Antibody Fv variants against an SCP2 domain-containing protein

The target was an SCP2 domain-containing protein from Alcaligenaceae: MIDMLWRETLMLKVNTDERLVWRGRHLSTSFLLQVDQAEYVIQISAGRIATVKKGPFPIADWVFALRASEAAWLEFLKPLPKPGFHDVMAMLKLKQLKMEGDLYPLMSHLLYFKDVLASVRRCEVAV

The starting Fv, numbered sequentially along each chain, was: VH: EVQLVESGGGLVKPGGSLRLSCAASGFTISDYSTHWVRQTPEKRLEWVATIFPQQGYTYFPDSVKGRFTISRDNAKNSLYLQMNSLRAEDTAVYYCARDNYDEDYFRPYGMDVWGQGTTVTVSS VL: DIVMTQTPLSLSVTPGQPASISCKSSQRLDYDMGPIDLNWYLQKPGQSPQLLIYYASKRYSGVPDRFSGSGSGTDFTLKISRVEAEDVGVYYCMQSDDVPLTFGGGTKVEIK

Modelled complex:
């Protein structure tokens, strides 16, 4: 369920949103998104999702990492998340998410990343 | 010396079409983001189109989206603006511009080379 | 669309005196910690626009140090510490934080 959102739906939603791609136009980076033990490396090229690869990864080859439990990500991905789960900075503040590595790409494009991660939220998860 | 030179402006009737050309010299046009910016008779500057380096992704404001096309011919080191379904409000001086690259941040930062402009007049 | 509002619409300045131009955006351009995508351009009479300032405060190569840019959030300022005859023209701010890219309405600077 959540695996398909990160591996496939994210690329479609981001790469077809012209305003979102514009906001990331100067950003090329890679980051790890971890859901419990599942790991995904997301490559961004000029604001577009170039690839999403699923782990395990024997060699760390990403600039920064966003790590949280499946429960935390499932709450974040609801159409109307609880307060504190609406964005990754709120989740960090509540210790529901960990950030690791070189955070400059994230912090210099914070609004872009908030919208990228939330882009799959609008595709309702079938219950 | 880096230079951009526009051509192809003229008088055209509403509903007509016109193709603007922009010849680049002193740099490789596909290595930079490049833009068309127009200046209205009231002296307002309006962004019209962008094409990105290499892959050539394009962007347009809603006012021209679907009517204007930006393209690049790398062999001729030239940028083009195809304007269709022209309207009176498209009357302007059209500039092409290069968006210079910041090697410290690896991003474009501003239009540092502009052409002299070519005038487009849309009138019955 | 981000609306860029410049004030004043025109300035008449005695040579050697300072000038200050305001540019206000309808939304913040600094939500992120990265460079602010706010430029200043000068269009001298009969010429194309030329880049003066980028990242809100960085002078473009060859621009005299009497030009300085500042600001954050929605409020940006271009200052000329001592206006010279060659500074005459129309000054435009521009944002490229979001599409469509938008310019201010311009500020005409004249020598009196």
């Amino acid at each position: 369920m959540i695996d398909m959102l990160w591996r496939e739906t994210l690329m479609l939603k981001v790469n077809t949103d012209e305003r979102l791609v514009w906001r990331g136009r100067h950003l090329s980076t890679s980051f790890l998104l971890q859901v419990d033990q599942a790991e995904y490396v997301i490559q961004i090229s000029a604001g577009r999702i170039a690839t999403v690869k699923k782990g395990p990864f024997p060699i760390a080859d990403w600039v920064f990492a966003l790590r949280a439990s499946e429960a935390a990500w499932l709450e974040f991905l609801k159409p109307l998340p609880k307060p504190g789960f609406h964005d990754v900075m709120a989740m960090l503040k509540l210790k529901q998410l960990k950030m690791e590595g070189d955070l400059y790409p994230l912090m210099s494009h914070l609004l872009y990343f908030k919208d990228v991660l939330a882009s799959v939220r609008r595709c309702e998860v079938a219950v | 010396e880096v230079q951009l030179v526009e051509s192809g402006g003229g008088l055209v009737k509403p509903g007509g079409s016109l193709r603007l050309s922009c010849a680049a010299s002193g740099f490789t046009i596909s290595d930079y983001s490049t833009h068309w910016v127009r200046q209205t008779p009231e002296k307002r500057l309006e962004w019209v189109a962008t094409i990105f380096p290499q892959q050539g992704y394009t962007y347009f404001p809603d006012s021209v989206k679907g009517r204007f096309t930006i393209s690049r011919d790398n062999a001729k080191n030239s940028l083009y603006l195809q304007m269709n379904s022209l309207r009176a409000e498209d009357t302007a001086v059209y500039y092409c511009a290069r968006d210079n690259y910041d090697e410290d941040y690896f991003r474009p930062y501003g239009m540092d080379v502009w052409g002299q402009g070519t005038t487009v007049t849309v009138s019955s | 669309d981000i609306v860029m509002t410049q004030t004043p619409l025109s300035l008449s300045v005695t040579p050697g005196q300072p000038a200050s131009i305001s540019c206000k955006s309808s939304q913040r351009l600094d939500y992120d910690m990265g460079p602010i995508d706010l430029n200043w351009y000068l269009q001298k009479p009969g010429q194309s626009p030329q880049l003066l300032i980028y990242y809100a405060s960085k002078r473009y190569s060859g621009v005299p140090d009497r030009f300085s840019g500042s600001g954050s959030g929605t409020d940006f300022t271009l200052k000329i510490s001592r206006v010279e005859a060659e500074d005459v023209g129309v000054y435009y701010c521009m944002q490229s934080d979001d599409v469509p890219l938008t310019f201010g309405g311009g500020t005409k600077v004249e020598i009196k």

All structures and outcomes were computed, so each verdict reflects a predicted interface rather than a measurement.

The first candidate carried VH R107->H in CDR-H3. The arginine had packed against and hydrogen-bonded to target H26, while lying near the like charge of target R25. Computed binding went down, and the starting design remained the incumbent. No reliable pose emerged, but easing charge repulsion apparently did not make up for losing the arginine.

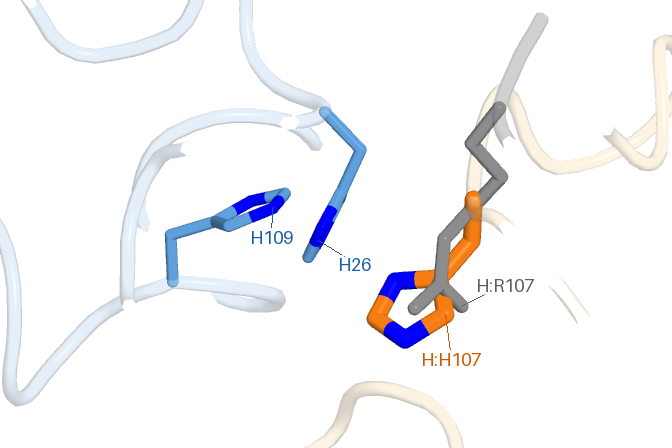
VH R107->H is shown with the old side chain in gray, the new one in orange, and target H26 and H109 in blue. The close-ups each come from a single predicted structure, whose polar contacts are dashed; a bond that most other predictions lack is treated as absent in the text.

VH F52->W was paired with VH R107->T, replacing a CDR-H2 ring that lay against target W22 and R25 along with the arginine beside target H26. Computed binding fell sharply, and the complex could not be modelled with confidence. Tryptophan may have crowded the site, but its effect could not be separated from that of threonine.

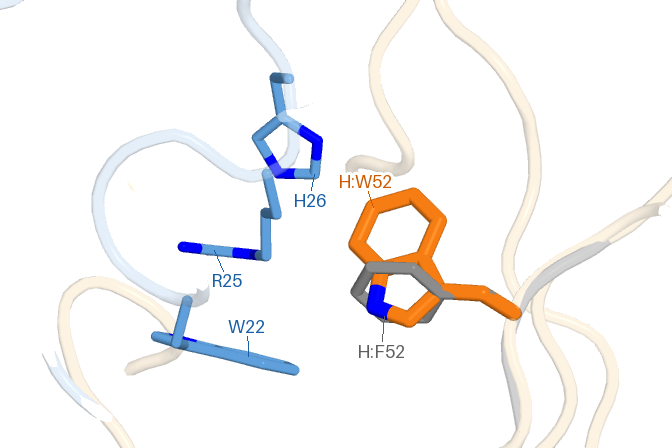
VH F52->W is overlaid on the earlier design's pose, with target W22, R25 and H26.

VH Y59->F removed the hydroxyl from a CDR-H2 tyrosine that contacted target E18 and W22. This lowered computed binding and left the pose uncertain. Since the ring was retained, the hydroxyl probably mattered, perhaps by suiting the polar surroundings of target E18.

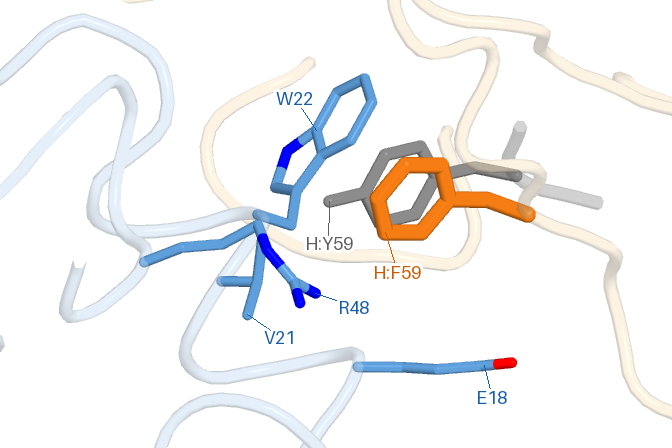
VH Y59->F is shown with target E18, V21, W22 and R48.

VH R107->F put an aromatic ring in place of the arginine touching target H26. Computed binding dropped. There was no dependable structure to inspect, though a hydrophobic ring seemed a poor substitute for a long, flexible, polar side chain.

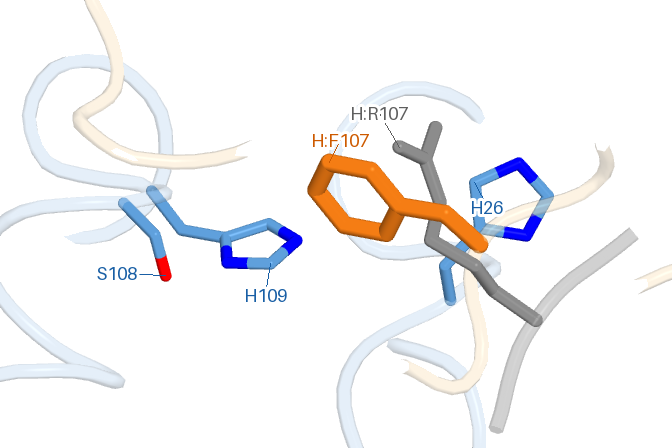
VH R107->F is overlaid on the earlier design's pose, with target H26, S108 and H109.

In CDR-L1, VL D32->F replaced an aspartate that lay against target S108, H109 and L110 and hydrogen-bonded to the backbone of target L110 and L111. The candidate had lower computed binding and no well-defined pose. A carboxylate can accept hydrogen bonds from backbone amides and a phenyl ring cannot, which probably accounted for the loss.

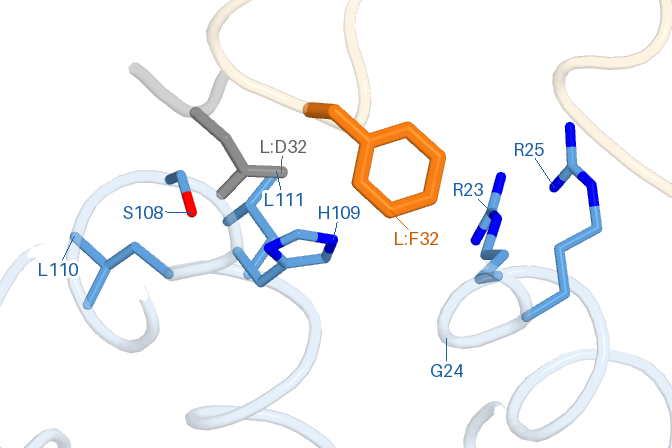
VL D32->F is shown with target R23, G24, R25, S108, H109, L110 and L111.

VL G34->A added a methyl group at a CDR-L1 position with no persistent target contact. Computed binding went down steeply, and the Fv could not be placed reliably. Contacts did not explain this; glycine may have permitted a loop shape or close approach that alanine disfavored.

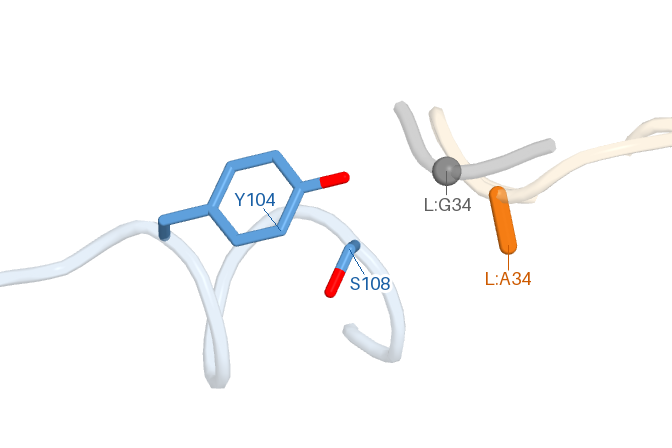
VL G34->A is shown with target Y104 and S108.

VH R107->S shortened the side chain that reached target H26. The result was a decline in computed binding, with the binding mode unresolved. Serine can form hydrogen bonds but presumably lacked the reach and packing surface of arginine.

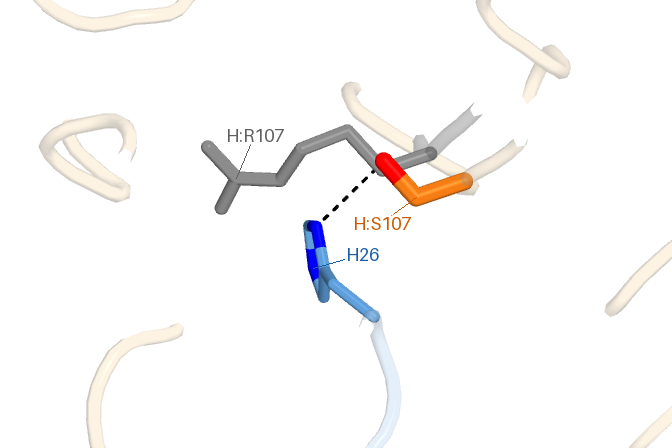
VH R107->S is shown with target H26.

VH Y59->S kept a hydroxyl but removed the ring that rested on target E18 and W22. Computed binding decreased, and no trustworthy pose was obtained. Taken with the phenylalanine candidate, this suggested that the site favored ring and hydroxyl together.

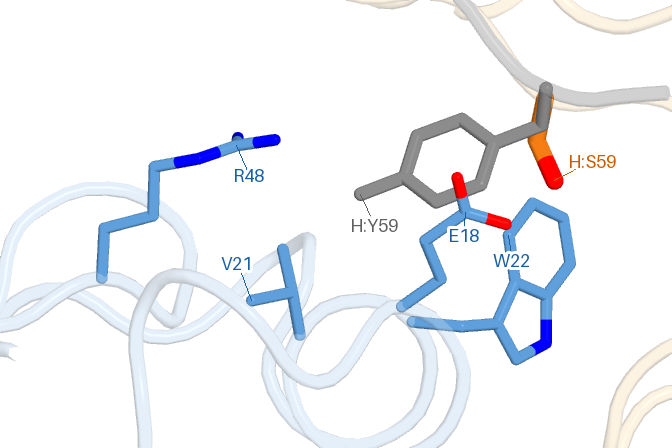
VH Y59->S is shown with target E18, V21, W22 and R48.

The next candidate combined VH F52->Q with VL M33->G. The phenylalanine had contacted target W22 and R25, while the CDR-L1 methionine had packed against target M107 and shared a backbone hydrogen bond with it. Computed binding was essentially unchanged, and the incumbent was kept. Glutamine only grazed target R25 and A46, and glycine made no lasting contact. Either the lost contacts were dispensable, or one mutation offset the other.

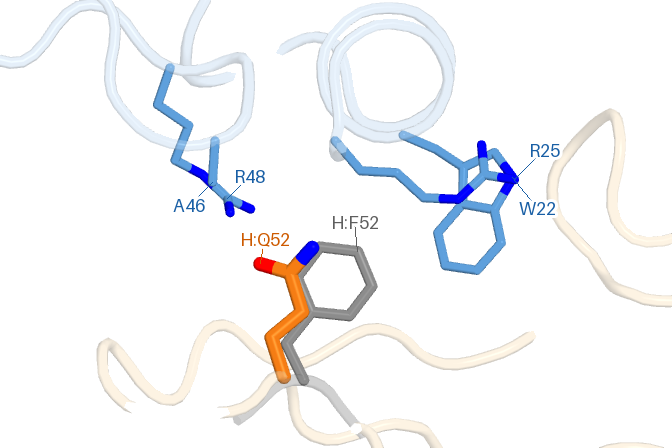
VH F52->Q is shown with target W22, R25, A46 and R48.

VL D37->T replaced a CDR-L1 aspartate that formed a salt bridge with target R25. Computed binding went down. The new pose was uncertain, but neutral threonine could not preserve the charge pair, a likely cause of the decline.

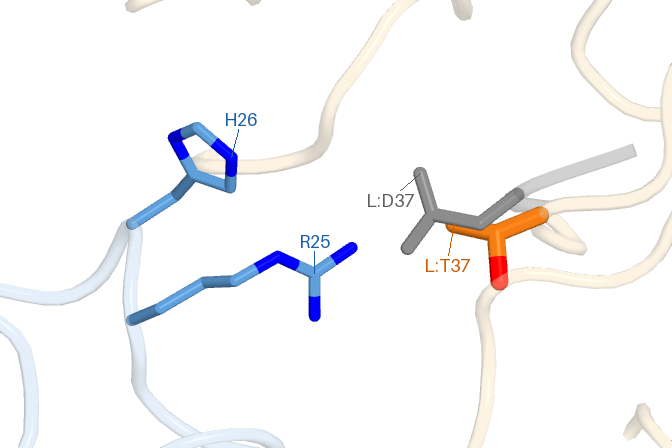
VL D37->T is shown with target R25 and H26.

VH R107->Q exchanged the arginine at target H26 for a neutral amide. It reduced computed binding and gave no convincing pose. A fairly long side chain able to hydrogen-bond thus appeared insufficient.

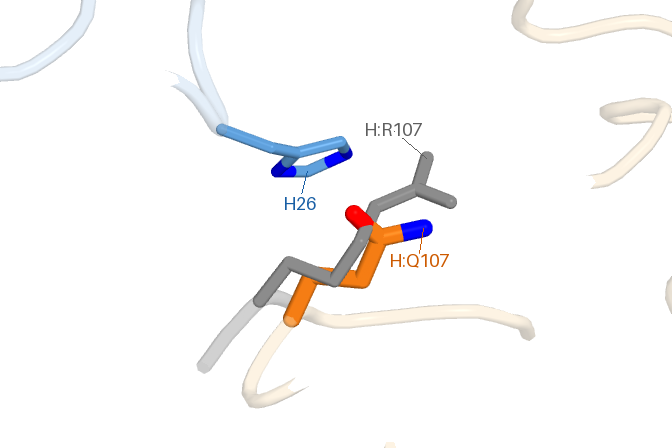
VH R107->Q is shown with target H26.

VH P108->S in CDR-H3 came together with VL V99->I in CDR-L3. The proline had rested on target H26; the valine had contacted target R19 and W22, with a backbone hydrogen bond to the former. Computed binding went up, and this candidate became the incumbent. Serine only brushed target H26, whereas isoleucine lost the hydrogen bond but packed across target E18, R19 and W22. Broader coverage of that helix may have helped, as may a more flexible CDR-H3, but neither mutation was tested alone.

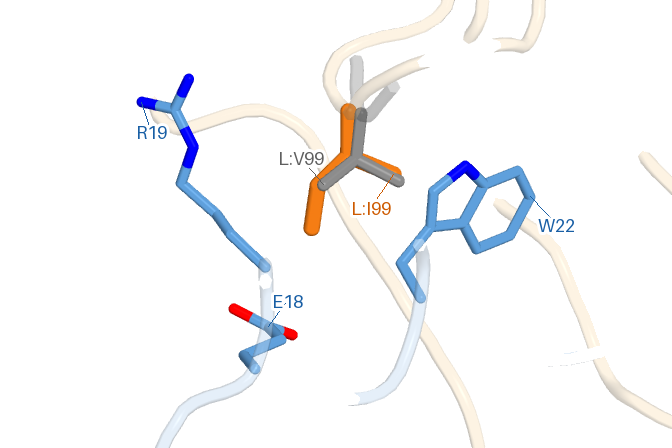
VL V99->I is shown with target E18, R19 and W22.

On that background, VH F106->K replaced a CDR-H3 ring in marginal contact with target H26. Computed binding rose, and the mutation was carried forward. Lysine touched the same residue just as lightly, so contacts offered no explanation. A charged side chain may simply have suited a position at the edge of the interface.

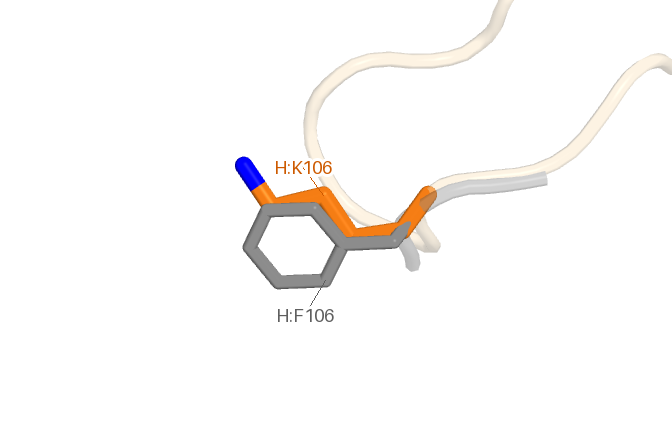
VH F106->K is shown with no target residue near enough to be drawn.

VH R107->S was then tested in the new incumbent, where the arginine packed against target H26 near target R25 but made no hydrogen bond. Computed binding fell. Serine still contacted target H26, and VH S108 gained a backbone hydrogen bond to that residue. Arginine's advantage therefore seemed to extend beyond hydrogen bonding, perhaps to its size or its influence on the loop.

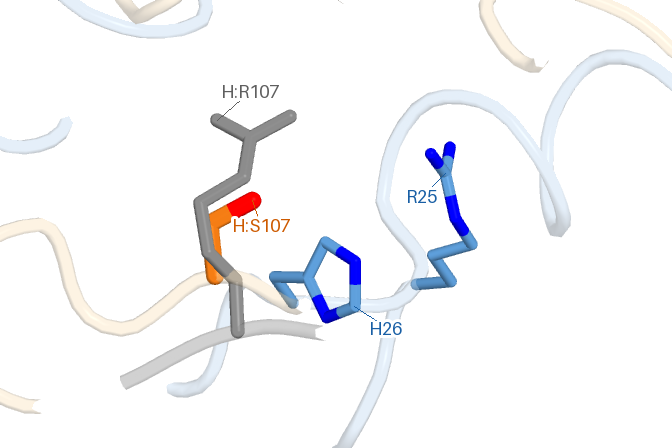
VH R107->S is shown with target R25 and H26.

VL P100->S altered a CDR-L3 proline that only skimmed target R19. The mutation lowered computed binding and was not kept. Serine had no stable target contact, although backbone hydrogen bonds appeared between VH S108 and target H26 and between VL D98 and target W22. Those gains did not explain the decline; proline's rigidity may have helped hold the loop in shape.

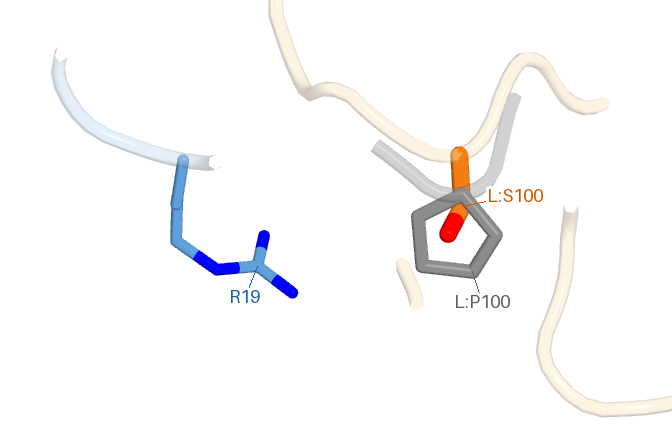
VL P100->S is shown with target R19.

VH F52->D substituted a small acid for the ring lying against target W22 and R25. Computed binding increased, making this candidate the incumbent. Aspartate had no consistent target contact, but VH T50 now packed against target W22, and VL M33 against target Y104. Removing bulk may have let the interface settle differently, and a negative charge may have suited the nearby target arginines.

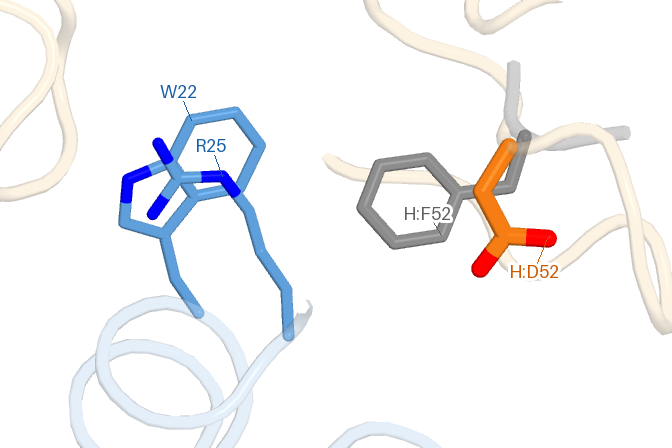
VH F52->D is shown with target W22 and R25.

VH Y57->H changed a CDR-H2 tyrosine that leaned on target R48. Computed binding held about level, and the incumbent stayed. Histidine kept the packing and added a hydrogen bond to the same arginine, which suggested that either ring could serve.

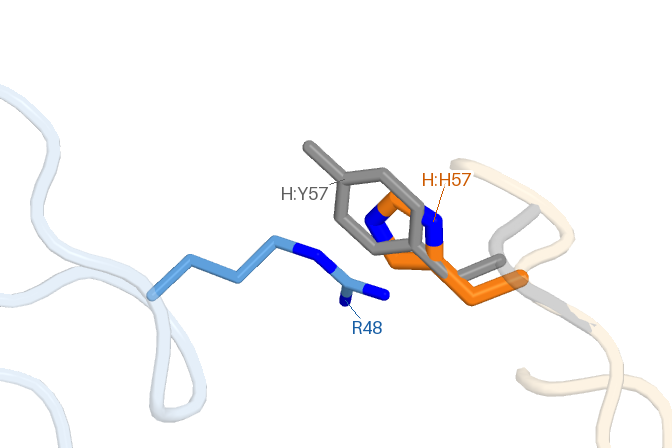
VH Y57->H is shown with target R48.

The best design overall carried VH F52->D, VH F106->K, VH P108->S and VL V99->I. Its computed binding was far above that of the start, and its interface was predicted with confidence.

Its sequence was: VH: EVQLVESGGGLVKPGGSLRLSCAASGFTISDYSTHWVRQTPEKRLEWVATIDPQQGYTYFPDSVKGRFTISRDNAKNSLYLQMNSLRAEDTAVYYCARDNYDEDYKRSYGMDVWGQGTTVTVSS VL: DIVMTQTPLSLSVTPGQPASISCKSSQRLDYDMGPIDLNWYLQKPGQSPQLLIYYASKRYSGVPDRFSGSGSGTDFTLKISRVEAEDVGVYYCMQSDDIPLTFGGGTKVEIK

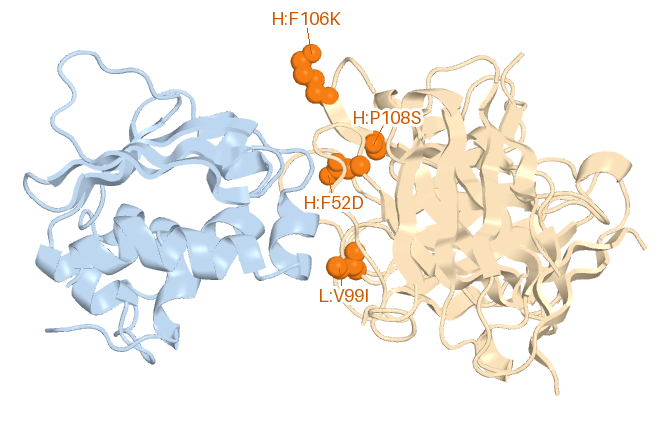
The final complex is shown with the target in pale blue, the binder in pale orange and the side chains that differ from the start as orange spheres.

Overall, the predictions favored a binder that surrounded target W22 with VH T50, VH Y59, VL I99 and VL L101, supported by a backbone hydrogen bond from VL S96. Complementary charges flanked this patch, with VH K65 paired to target E18 and VL D98 to target R19. At a second patch, VL D32 bonded to the backbone of target L110 and L111, while VL Y31 and VL M33 packed against target L111, Y104 and M107. Several of these roles rested on modelled contacts alone.

Among the positions varied, the predictions preferred tyrosine at VH 59, arginine at VH 107 against target H26, and aspartate at VH 52, VL 32 and VL 37, although the salt bridge from VL 37 was not evident in the final complex. Lysine was favored over phenylalanine at VH 106, and either tyrosine or histidine suited VH 57. They argued against a bulky ring at VH 52 or VL 32, and against replacing VL G34 or VL P100, which made little contact but probably shaped their loops.